User: Which surface of the target does this minibinder cover? The target is an AraC family transcriptional regulator from Caballeronia, possibly a single domain of it.

Target: MSQSHFSRAFKNATGQPPHFCLTTERLKFAQSMLSEGTLPLIDVAARAGFQTQQHFTEVFHRYVGSTPRAFRLANARSKRR

Starting binder: SMAERLKREALEDYKKNKKGYRRQRKDFKKQSSAKKDLKEIEKDYKKNMKEAKDMYKREIKEIEEAAQ

Backbone model:
């Protein structure tokens, strides 16, 4: 129901992991992995569809505003409040 | 501390990134058949090395801020 009008219009064919059509969706997936676990950053990058950790870090920083490593630390700190 | 561990990991990733650009430069030079390409390869290498250093410094600062 809620997915029908917006995400459908923008190629929501990526309901499964192999179809990361938009960089922002790949980064949302990366953020969830960074928030909920301790996967090595190289594995987070690979699962988010990036070929290298270097490229993942650059793109993540550009779109999110911090590196993946800093993001993970900040998220862990906020949960301890 | 976690922040100190993460800074060491950032340094190690930075070292690996630099080594990767050195290898990339070497590989591109071996594949190049034109002398003009060599100047472009060196220019890209210097740009990539500077960007890697800048990102490393930025990450250290962001880790320190996040630890606060």
């Amino acid at each position: 129901m809620s997915q029908s009008h917006f995400s459908r219009a923008f190629k929501n064919a990526t309901g499964q992991p192999p179809h990361f059509c938009l960089t922002t969706e790949r980064l949302k997936f990366a953020q969830s992995m960074l928030s909920e676990g301790t996967l090595p950053l190289i594995d987070v990058a690979a699962r988010a569809g990036f070929q290298t950790q270097q490229h993942f870090t650059e793109v993540f920083h550009r779109y999110v505003g911090s590196t993946p490593r800093a993001f993970r630390l900040a998220n862990a700190r906020s949960k301890r409040r | 501390s976690m922040a100190e561990r993460l800074k060491r990991e950032a340094l190690e990733d930075y070292k690996k990134n630099k080594k990767g650009y050195r290898r990339q430069r070497k590989d591109f030079k071996k594949q190049s058949s034109a002398k003009k390409d060599l100047k472009e390869i060196e220019k890209d290498y210097k740009k990539n090395m500077k960007e890697a250093k800048d990102m490393y410094k930025r990450e250290i600062k962001e880790i320190e801020e996040a630890a606060q």

Reply: The binder's two helices cover a mostly helical patch, running from the target's Gln53, Gln54 and His61 across a loop at Ser66 and Thr67 to Arg69, Ala70, Leu73 and Ala74. All structures and effects on binding described here are computed, not measured.

User: Taking the best design so far as the parent sequence each time, what does Met55Phe do?

Reply: The calculation disfavors it. Met55, on the binder's second helix, rests against the target's His61, whereas the mutant cannot be placed reliably. A rigid ring may fit less well than a flexible chain.

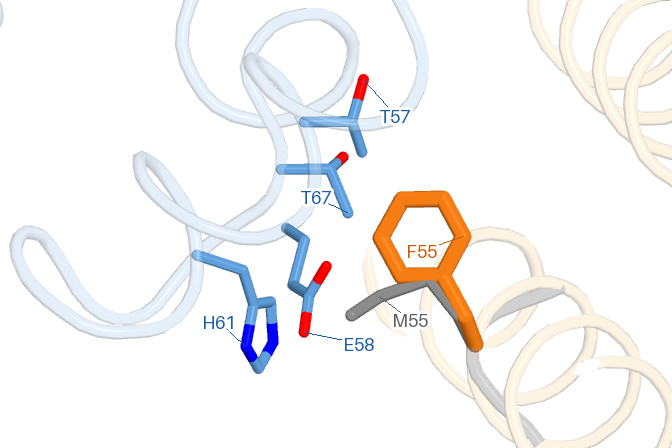
Met55Phe overlaid on the parent's pose, with the old side chain gray, the new one orange, and target Thr57, Glu58, His61 and Thr67 blue. Dashes in these pictures mark polar contacts in a single prediction; only those that persist from model to model count as bonds in the text.

User: What about Glu59Asp?

Reply: This mutant is favored and becomes the parent sequence. On the second helix, either acid hydrogen-bonds to the target's Thr67, forms a salt bridge with its Arg69 and lies against both. Binder Met2 also gains contact with target Arg72. The shorter aspartate may hold the same partners with less strain.

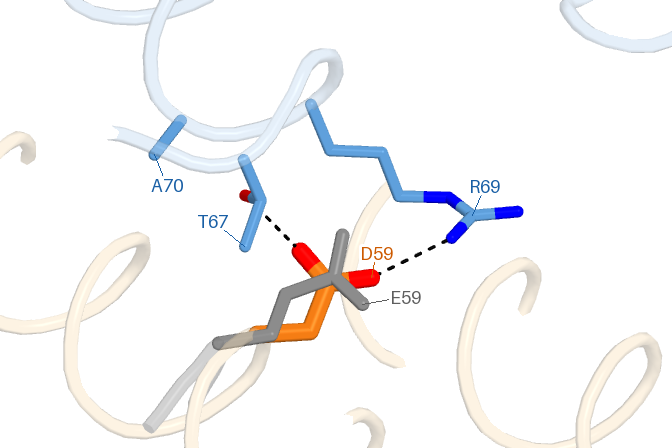
Glu59Asp beside target Thr67, Arg69 and Ala70.

User: And Asn17Gln, on the first helix?

Reply: It is favored too, and joins Asp59 in the parent sequence. Asparagine touches the target's Gln54 and hydrogen-bonds to it, while the longer glutamine keeps only the packing. The contacts do not explain the gain.

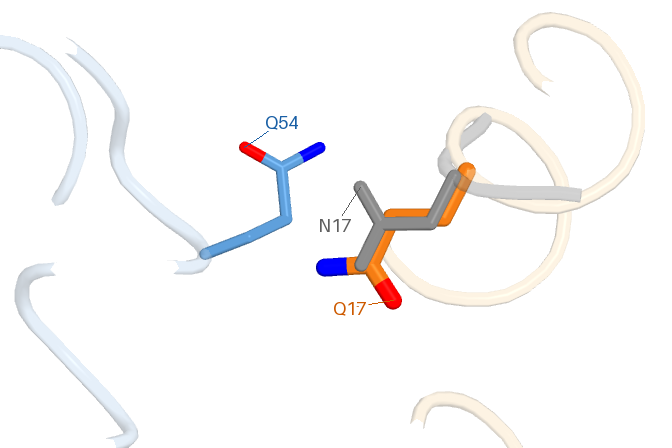
Asn17Gln beside target Gln54.

User: How does Asp59Gln fare?

Reply: The calculation strongly disfavors it. Aspartate engages the target's Thr67 and Arg69, but glutamine yields no dependable model of the complex. Losing the negative charge next to the arginine is a likely cause, and the added length may contribute.

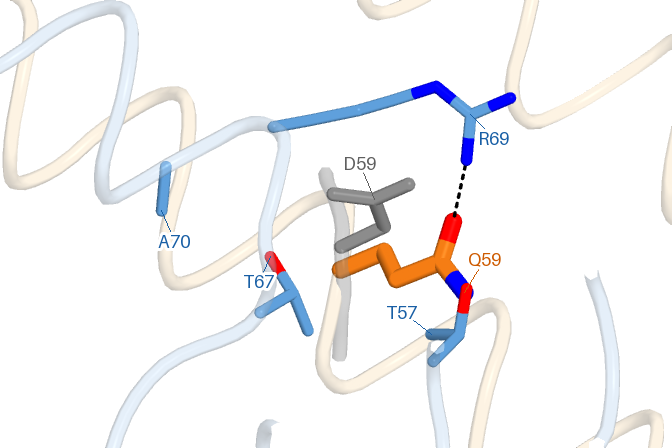
Asp59Gln with target Thr57, Thr67, Arg69 and Ala70.

User: What happens with Ile63Pro?

Reply: It is heavily disfavored. Binder Ile63 leans on the target's Arg69, and the mutant's placement is uncertain. Proline lacks the backbone hydrogen that helical bonding needs, so it probably distorts the second helix.

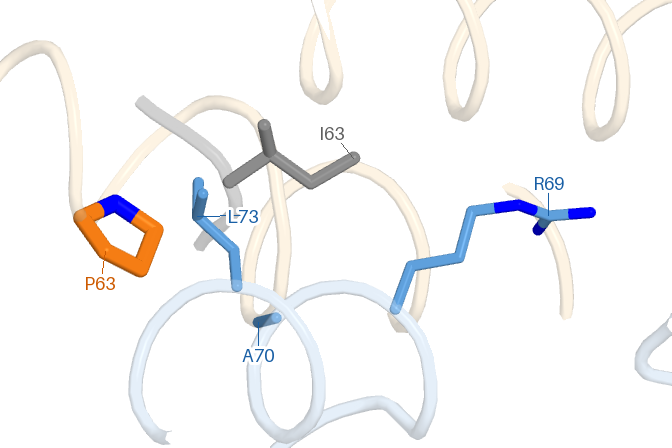
Ile63Pro overlaid on the parent's pose, near target Arg69, Ala70 and Leu73.

User: And Ala66Asn?

Reply: This mutation is strongly disfavored. Near the end of the second helix, alanine nestles against the target's Leu73 and Ala74, and its backbone hydrogen-bonds to target Arg77. Asparagine loses the Ala74 contact, although binder Tyr21 gains a hydrogen bond to target Gln54. A larger, polar group seems ill suited to this nonpolar spot.

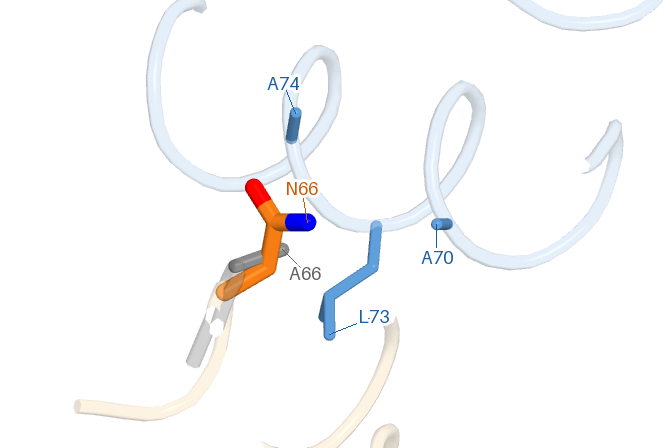
Ala66Asn with target Ala70, Leu73 and Ala74.

User: What does Ala10Asp do?

Reply: It is disfavored by a wide margin. Ala10, on the binder's first helix, sits against the target's Arg69, and no trustworthy arrangement emerges with aspartate. An acid beside arginine looks attractive, but there may be room only for a small side chain.

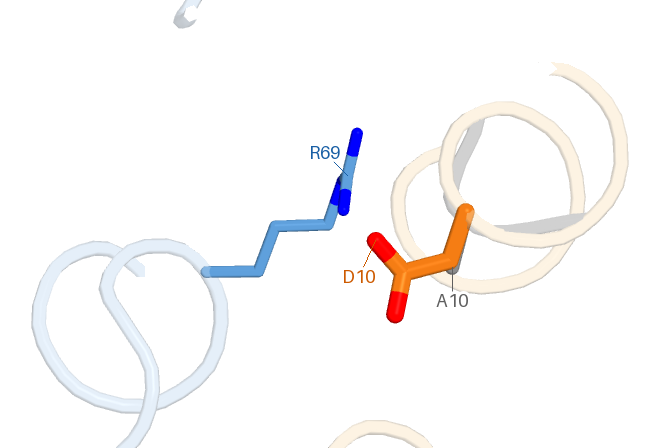
Ala10Asp overlaid on the parent's pose, beside target Arg69.

User: What about Asp59Glu, now that the binder has Gln17?

Reply: The calculation strongly disfavors this reversal. Glutamate keeps the same interactions with the target's Thr67 and Arg69. Elsewhere, binder Met2 loses target Arg72, while binder Ile63 picks up target Ala70. Since the charge is unchanged, the extra length may alter how the helices sit.

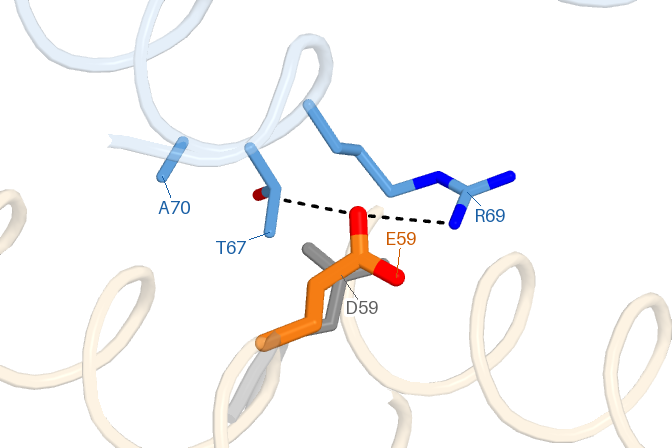
Asp59Glu beside target Thr67, Arg69 and Ala70.

User: How does Asp13Ser compare?

Reply: It is disfavored. From the first helix, aspartate hydrogen-bonds to the target's Gln53 and forms a salt bridge with its Arg69. Serine, short and neutral, hardly reaches either, and a new contact between binder Ile63 and target Ala70 apparently fails to compensate.

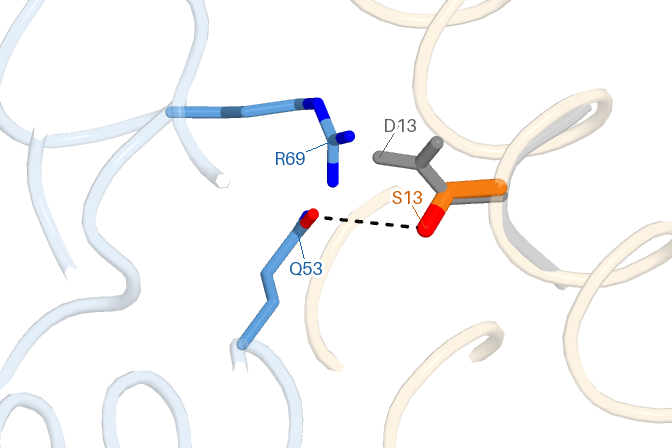
Asp13Ser with target Gln53 and Arg69.

User: And Ala67Ile, near the binder's C-terminus?

Reply: The calculation disfavors this mutant. Alanine's backbone hydrogen-bonds to the target's Arg77, whereas isoleucine only grazes that residue and target Leu73. Binder Arg58 and Ile63 gain contacts with target Thr67 and Leu73 respectively, but binder Ala66 loses target Ala74. The bulk may displace the helix end.

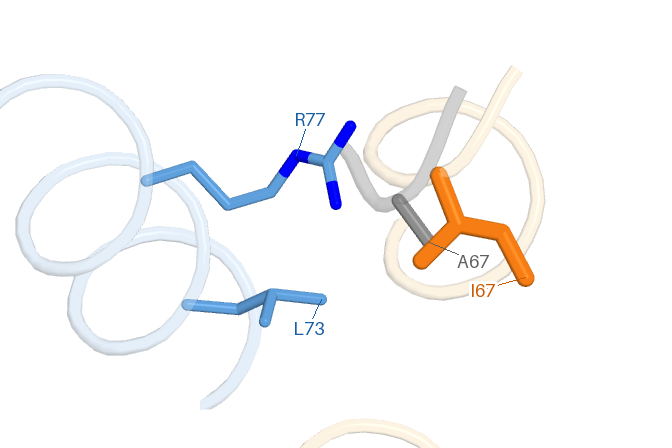
Ala67Ile with target Leu73 and Arg77.

User: What comes of Asp13Asn?

Reply: It is strongly disfavored. The parent's links to target Gln53 and Arg69 give way to a complex that cannot be modelled with confidence. Asparagine has nearly aspartate's shape, so this result, like the serine one, suggests that the charge matters. Why it fares worse than serine is unclear.

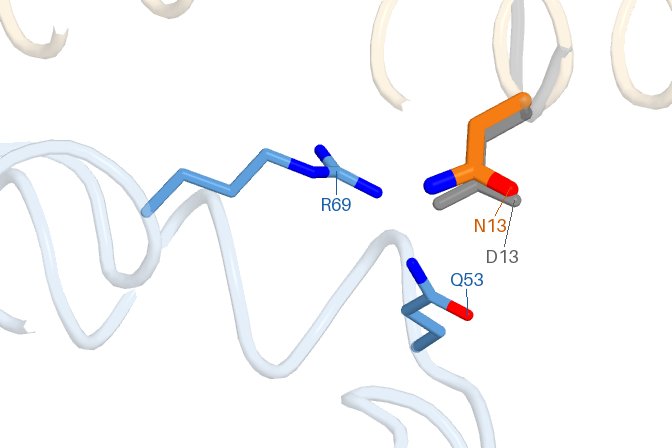
Asp13Asn overlaid on the parent's pose, with target Gln53 and Arg69.

User: What about Gln17Lys?

Reply: The calculation heavily disfavors it. Both side chains lie against the target's Gln54, so the contacts offer no explanation. One possibility is that added positive charge is unwelcome near an arginine-bearing surface.

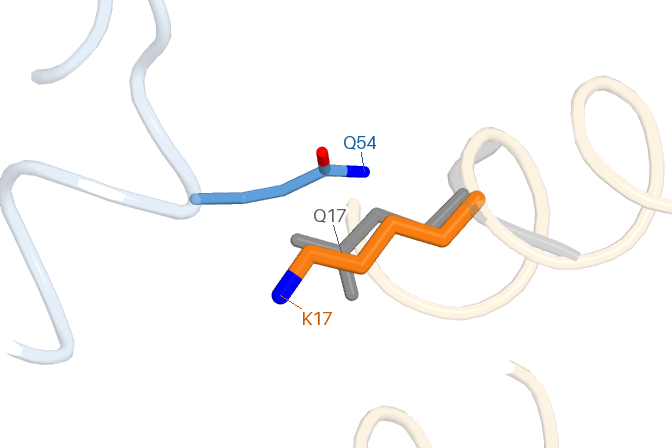
Gln17Lys beside target Gln54.

User: And Glu9Trp?

Reply: This mutant is strongly disfavored. Glu9, on the binder's first helix, forms a salt bridge with target Arg69 in the starting design but only brushes it in the current parent. Tryptophan nevertheless leaves the docking unresolved, perhaps through its bulk or the lost negative charge.

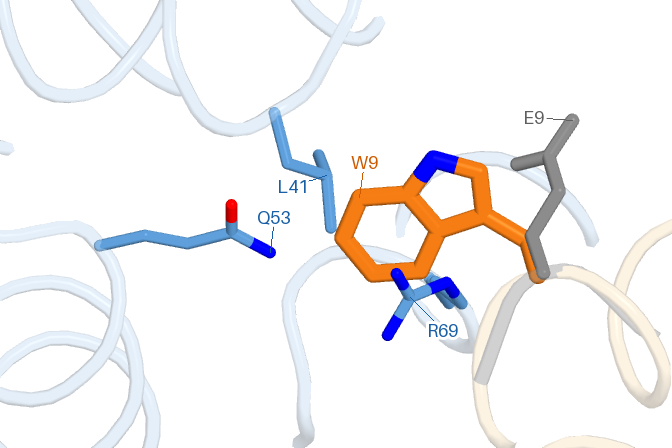
Glu9Trp overlaid on the parent's pose, with target Leu41, Gln53 and Arg69.

User: How does Glu62Ala fare?

Reply: It is disfavored by a large margin. From the second helix, glutamate hydrogen-bonds to the target's His61 and Thr67 backbone and rests on its Ser66. Alanine only skims the loop, though binder Ile63 gains target Ala70. The missing hydrogen bonds probably account for the drop.

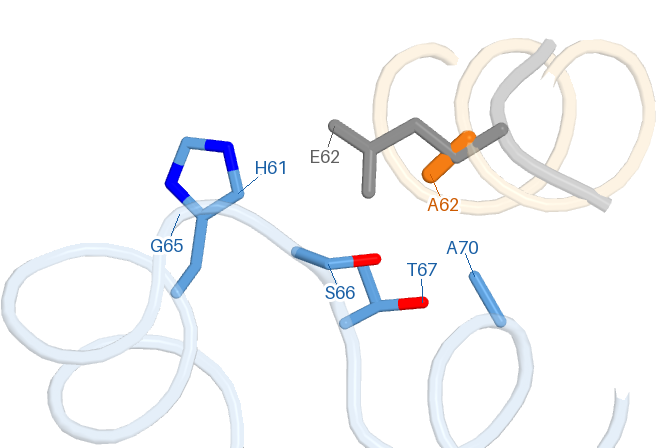
Glu62Ala with target His61, Gly65, Ser66, Thr67 and Ala70.

User: What does Arg58Ile do?

Reply: The calculation favors it, so it enters the parent sequence. Both residues pack from the second helix against the target's His61, and binder Tyr21 now touches and hydrogen-bonds to target Gln54. The gain could reflect those new contacts, a compact nonpolar group against the histidine ring, or the removal of positive charge.

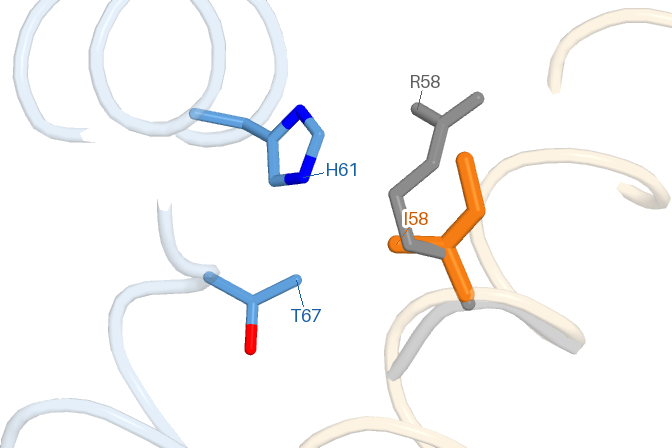
Arg58Ile beside target His61 and Thr67.

User: And Ala67Pro?

Reply: It is disfavored. The backbone hydrogen bond to the target's Arg77 survives and binder Ile63 gains target Leu73, but binder Ala66 loses target Ala74. The same loss accompanies Ala67Ile, suggesting that alanine lets this helix end settle more closely.

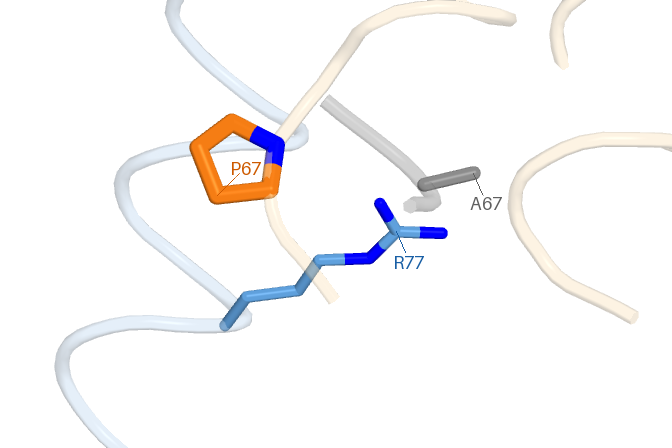
Ala67Pro beside target Arg77, with the parent overlaid on the mutant's pose.

User: Which design is best overall, and what does this target want from a binder?

Reply: The best carries Asn17Gln, Arg58Ile and Glu59Asp, and the calculation strongly favors it over the start.

Final binder: SMAERLKREALEDYKKQKKGYRRQRKDFKKQSSAKKDLKEIEKDYKKNMKEAKDMYKIDIKEIEEAAQ

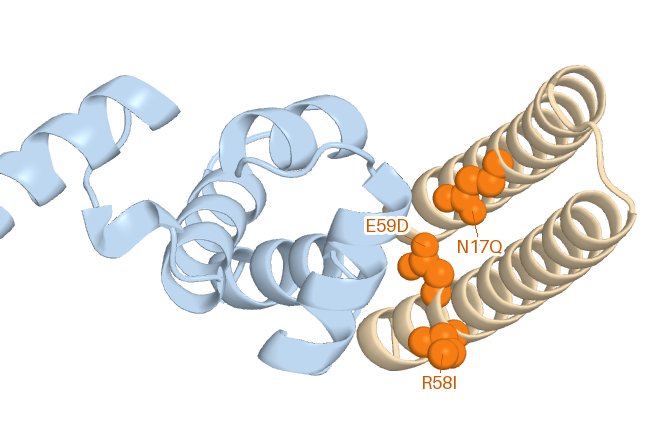
The whole final complex, with the target pale blue, the binder pale orange and side chains that differ from the start as orange spheres.

The predictions favor a binder organized around the target's Arg69. Binder Asp13 and Asp59 form salt bridges with it while hydrogen-bonding to target Gln53 and Thr67 respectively, and binder Ala10 and Ile63 pack against it. At position 59, the shorter acid is preferred.

Around that center, the predictions favor binder Glu62 bonding to the target's His61 and loop backbone, isoleucine at 58 against the same histidine, and flexible methionine at 55, now against target Thr57 and Glu58. Binder Gln17 and Tyr21 meet target Gln54, binder Met2 and Leu6 cover target Leu73, and small alanines at 66 and 67 suit the target's surface around Ala74 and Arg77.

For predicted binding, the changes to avoid in the binder are removing the acids at 13, 59 or 62, enlarging the alanines at 10, 66 or 67, and introducing tryptophan at 9, lysine at 17, phenylalanine at 55 or proline at 63.